Point mutations in a minibinder against a Eubacteriales glyoxalase/bleomycin resistance protein/dioxygenase

Target sequence: MKFIFATLHVKNLEESIQFYENIVGMKLARRFPGGPHTEIVFMADGPAEIELICNTEAEPVVYGECPSLGLSVEDLDQAMGHMKEQGVEIVSGPFQPNPNTRFFFIHDPDGVNLEIIEKK

Starting sequence of the 66-residue binder: GNESSLESERIKVRMRIYSKDGDLLNEFEFSMLARVFNPRNLRFIARKVLRYIGYDGDFYIEVEVQ

The site on this glyoxalase-family protein combined strand residues, including F103, F105 and E115, with loop residues, notably E65 and the stretch from E89 to N98. The binder's second strand ran along that stretch, pairing backbone to backbone with target V91 and G93, while its second helix covered target F95, P97, F103 and F105. All structures and binding effects described here were predicted by computation, and none was measured. Each trial made one mutation in the reference, the best design up to that point.

The first trial changed F to W at position 30, and the predicted grip on the target neither tightened nor loosened. In the binder's second strand, F30 had rested against target F95. Tryptophan kept that contact, touched target G93 and hydrogen-bonded to target S92, while binder K48 lost contact with target F103. The larger ring apparently fitted but brought no net benefit.

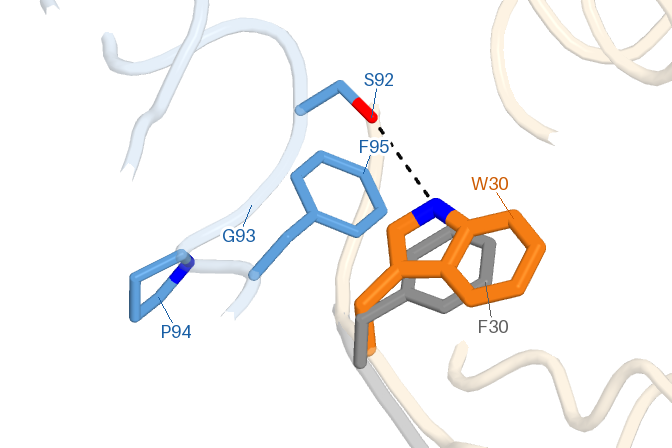
F to W at position 30 beside target S92, G93, P94 and F95, with the old side chain gray, the new one orange and target residues blue. Throughout, dashed lines are the polar contacts of just the one model drawn; the text goes by what most predictions agree on, which may be fewer bonds.

The second trial changed F to S at position 28, and neither variant nor reference was predicted to be the better binder. Serine gave up this strand position's contact with target F95. That contact seemed dispensable, perhaps because binder F30 and I45 also covered the target ring.

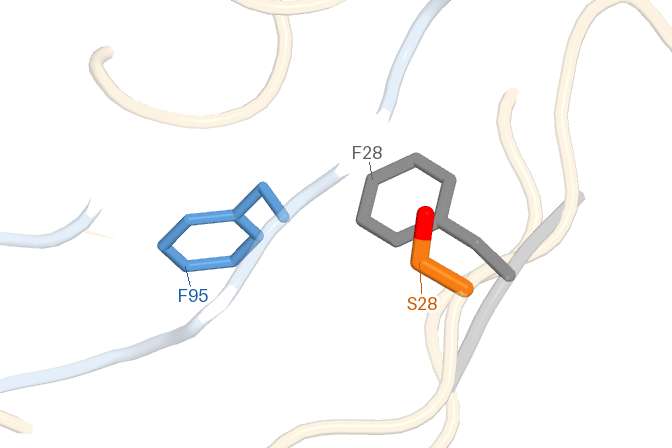
F to S at position 28, with target F95.

With E to L at position 7, predicted binding stayed where it was. This residue in the binder's first helix had only grazed target E89, and leucine made no lasting contact. Binder V49 also lost touch with target P97, at no evident cost.

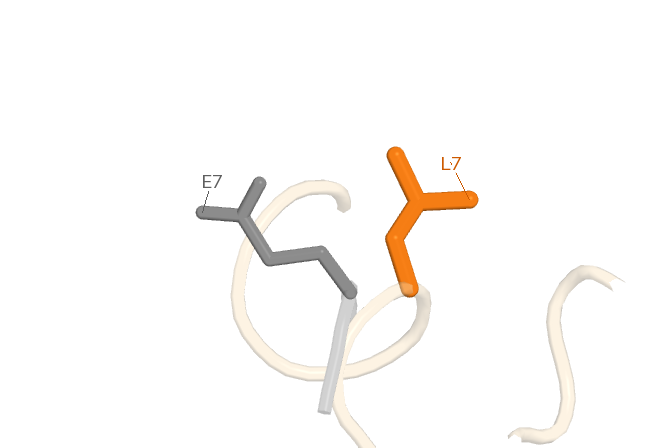
E to L at position 7, with no target residue near enough to draw.

The verdict on N to T at position 38 was unchanged predicted binding. Threonine in this binder loop hydrogen-bonded to target E65, which asparagine had scarcely reached. Such a bond may gain little when water can satisfy both partners.

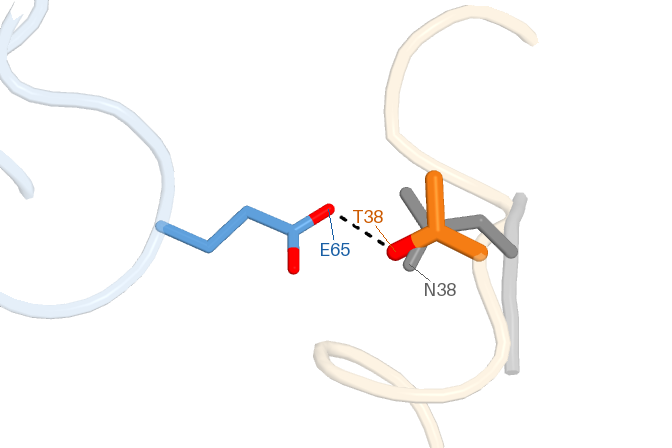
N to T at position 38, with target E65.

Changing L to I at position 33 left the modelled grip as firm as before. Both residues lay against target E89 and V91 and made the strand's backbone hydrogen bond to V91, as might be expected of hydrophobic side chains of equal size.

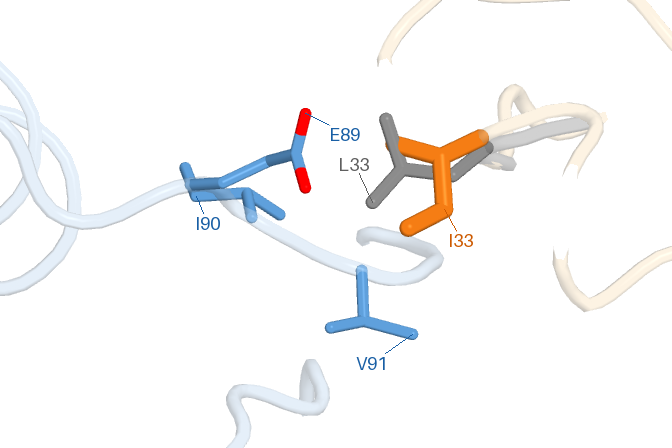
L to I at position 33, with target E89, I90 and V91.

The next trial changed E to N at position 7, and the prediction favored neither design. Asparagine, like leucine, lost the faint contact with target E89. Removing a negative charge near that acidic residue seemed to matter little.

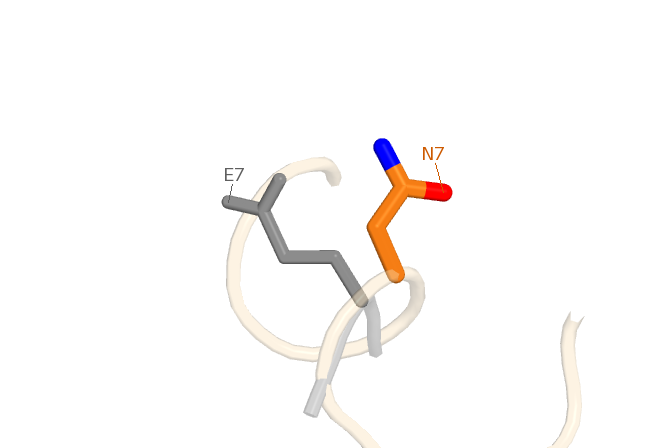
E to N at position 7, with no target residue within drawing range.

When it came to N to Y at position 41, predicted binding improved, and the variant became the reference. From the binder's second helix, asparagine had only brushed target E65. Tyrosine reached target V91 and S92, packing against both and hydrogen-bonding to S92. Elsewhere, binder K48 gained contact with target F105, and binder V49 lost contact with target P97. The gain probably arose because a large ring covered underused surface while also supplying a polar partner for the serine.

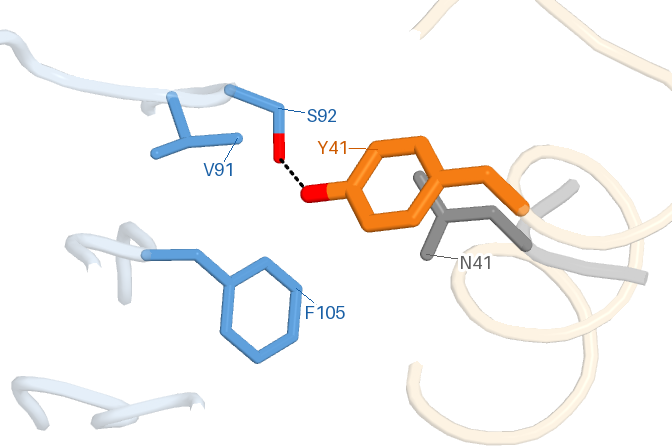
N to Y at position 41, with target V91, S92 and F105.

The verdict on L to P at position 33 was reduced predicted binding. Proline still touched target E89 and V91, but the backbone hydrogen bond to V91 disappeared, as did the bond from binder S8 to target E89. Proline has no amide hydrogen to donate, so it probably disrupted the strand pairing.

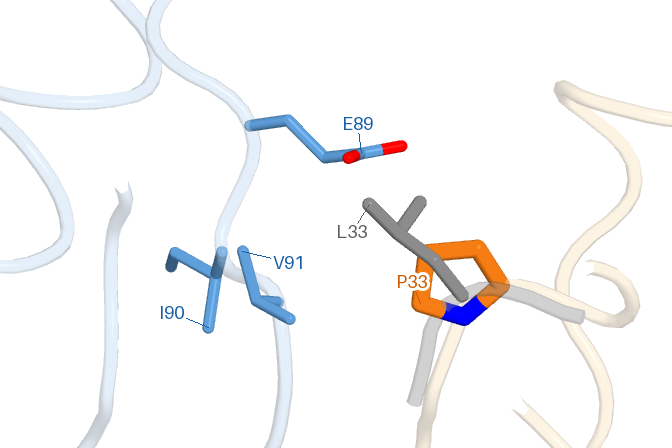
L to P at position 33, with target E89, I90 and V91.

Changing E to Q at position 29 neither strengthened nor weakened the computed hold on the target. Both side chains at this strand position merely skimmed target P94, suggesting that the charge played little part.

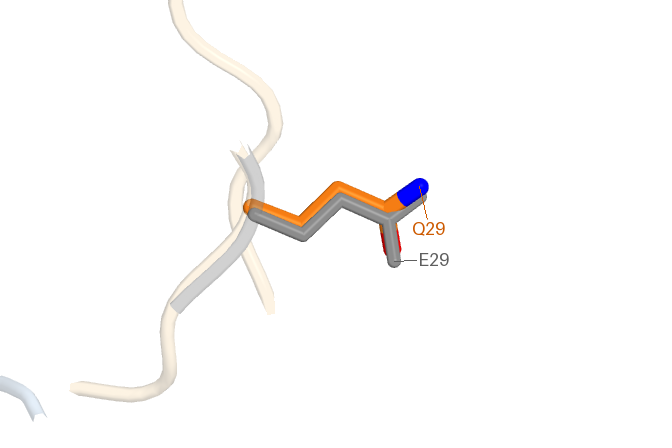
E to Q at position 29, with no target residue close enough to show.

The following trial changed F to I at position 44, and the reference was predicted to be the better binder. From the second helix, F44 had lain against target F105 and N113; isoleucine touched target E65 and C66 instead. Binder K48 also lost target F105, although binder V49 regained target P97. The shorter, branched side chain apparently could not replace a ring against the target's aromatic strand surface.

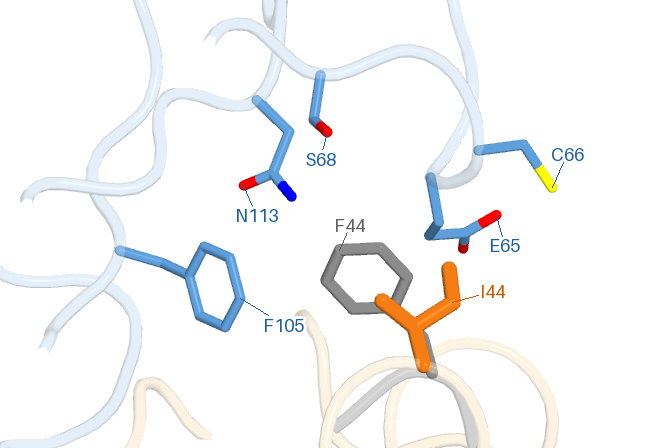
F to I at position 44, with target E65, C66, S68, F105 and N113.

For F to Y at position 44, predicted binding held steady. Tyrosine preserved the packing against target F105 and met target N113 with a hydrogen bond. This supported the inference that the ring mattered, with the hydroxyl merely tolerated.

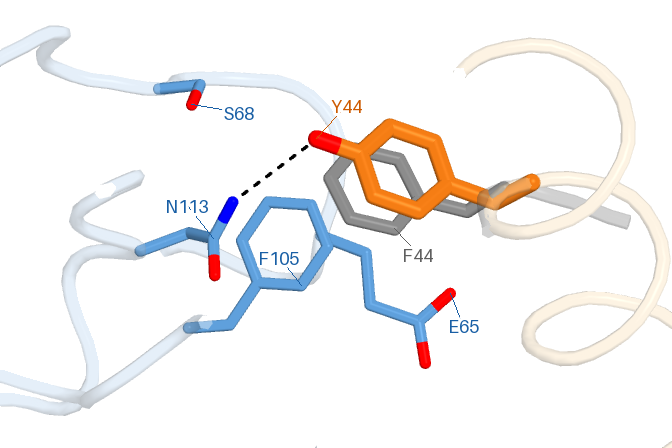
F to Y at position 44, with target E65, S68, F105 and N113.

The result of L to R at position 33 was weaker predicted binding. Arginine retained leucine's contacts and formed a salt bridge with target E89, as did binder R10. However, binder R35 lost its own salt bridge to that glutamate, and binder S8 lost its hydrogen bond. The new charge seemed to displace existing partners while offering target V91 a less hydrophobic neighbor.

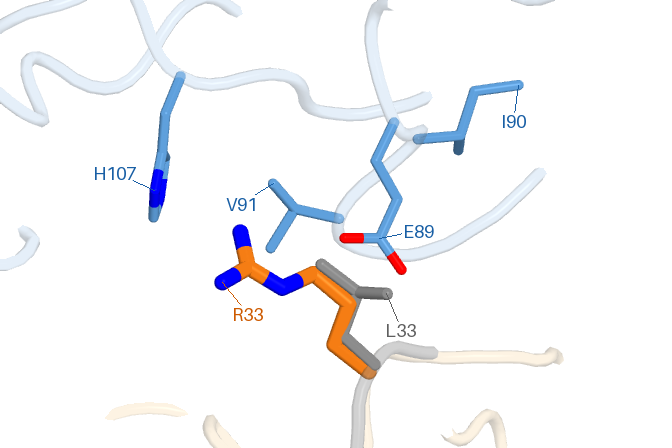
L to R at position 33, with target E89, I90, V91 and H107.

With F to Q at position 30, the predicted grip loosened sharply. Glutamine still touched target F95, and it added packing and a hydrogen bond to the backbone of target G93. Contact with target F105 passed from binder K48 to binder I45. Since tryptophan had been tolerated here, the likely cause was the loss of a large hydrophobic ring beside target F95, which a flexible amide could not make good.

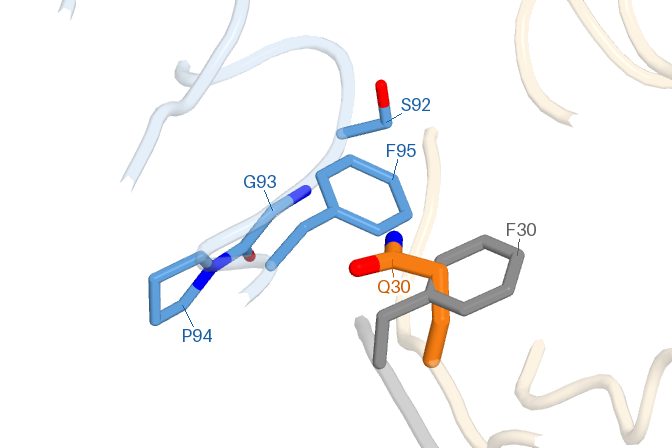
F to Q at position 30, with target S92, G93, P94 and F95.

Another trial changed K to A at position 48, and the variant was predicted to be the better binder. It became the reference, carrying Y41 forward. In the second helix, lysine had touched target F105 and formed a salt bridge with target E115. Alanine gave up the bridge but packed against both target F103 and F105. A methyl group plausibly suited these rings better than a long, charged side chain that is costly to shield from water.

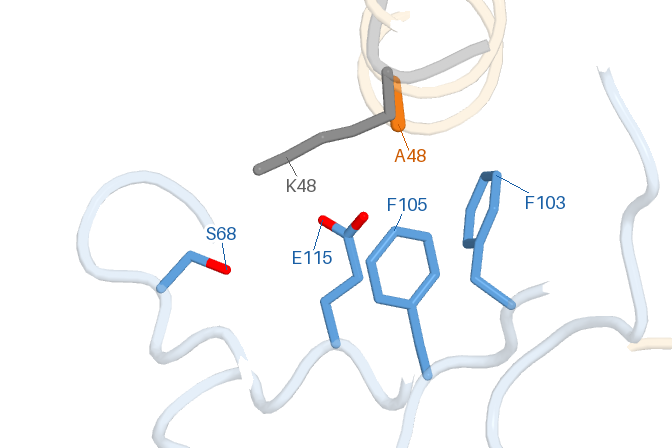
K to A at position 48, with target S68, F103, F105 and E115.

As for N to F at position 26, modelled binding remained level. At this position in the second strand, phenylalanine packed against target P97, which asparagine had hardly touched. Binder I53 lost its contact with the same proline, so one contact may simply have replaced another.

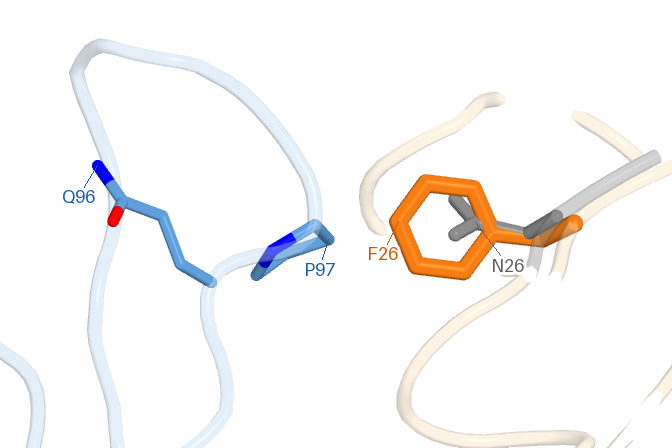
N to F at position 26, with target Q96 and P97.

The verdict on L to W at position 33 was poorer predicted binding. Tryptophan kept the packing and backbone pairing and added a hydrogen bond to target E89. Binder S31 also gained a bond to the backbone of target G93, and binder Y52 reached target I117. These contacts did not explain the decline, though the ring may have been too bulky for a place that suited leucine and isoleucine.

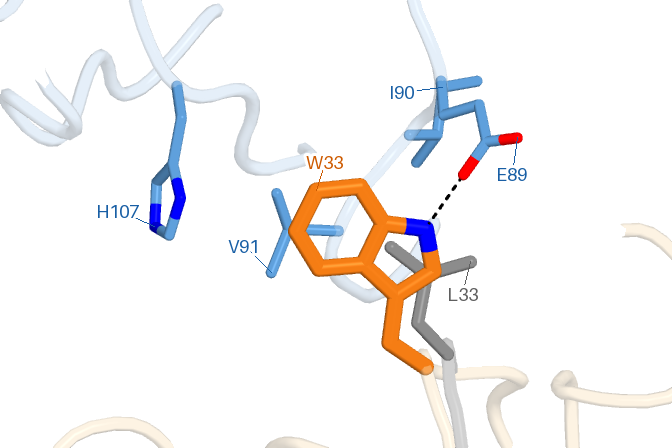
L to W at position 33, with target E89, I90, V91 and H107.

Changing E to V at position 7 left the predicted grip unaltered. Valine, like glutamate, only grazed target E89, consistent with this position lying at the margin of the interface.

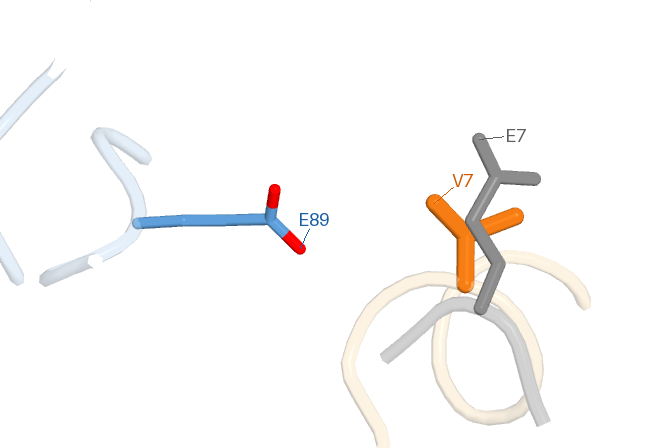
E to V at position 7, with target E89.

A further trial changed Q to L at position 66, and neither design was predicted to outperform the other. Neither residue at the binder's C terminus made a stable contact with the target.

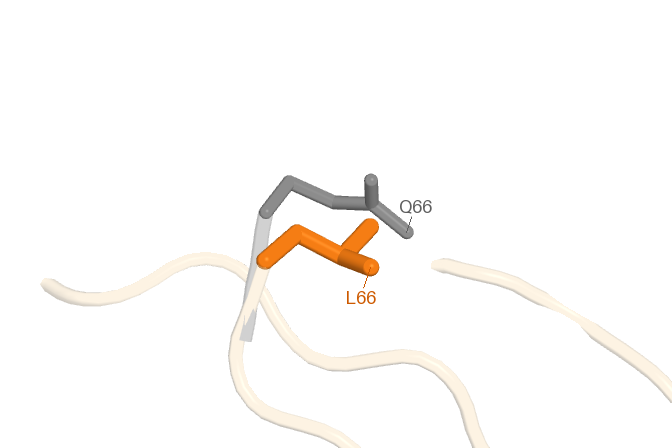
Q to L at position 66, with no target residue near enough to appear.

The best design overall therefore carried two mutations, N to Y at position 41 and K to A at position 48. It was predicted to bind better than the starting design, with a confidently modelled interface in which binder R51 supplied a salt bridge to target E115.

Its sequence was: GNESSLESERIKVRMRIYSKDGDLLNEFEFSMLARVFNPRYLRFIARAVLRYIGYDGDFYIEVEVQ

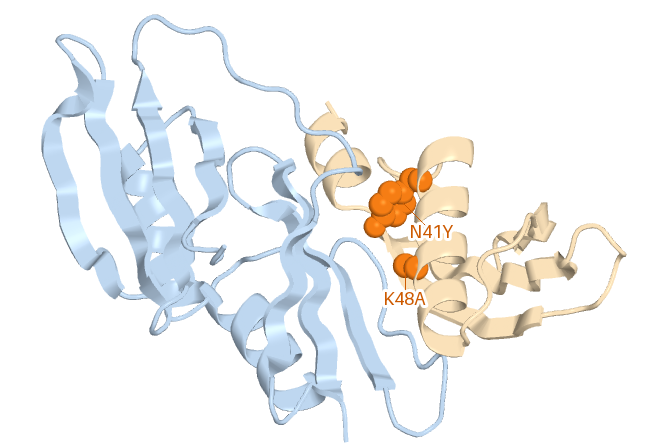
The final complex, with the target pale blue, the binder pale orange and the side chains that differ from the start as orange spheres.

Taken together, the predictions favored a binder strand paired with target V91 and G93, with an aromatic residue at position 30 against target F95 and leucine or isoleucine at position 33 against target V91. On the second helix, they favored tyrosine at position 41 over target V91 and S92, phenylalanine or tyrosine at position 44 against target F105, and a small, nonpolar alanine at position 48 against target F103 and F105. Binder Y52 contacted target P97, N98, T101, F103 and E115, but was never varied.

The predictions disfavored glutamine at position 30, isoleucine at position 44, and proline, arginine or tryptophan at position 33, and they were indifferent to the mutations tried at positions 7, 26, 28, 29, 38 and 66. In these models, the target rewarded well-fitted cover of its hydrophobic residues, whereas an extra hydrogen bond or salt bridge did not by itself ensure better binding.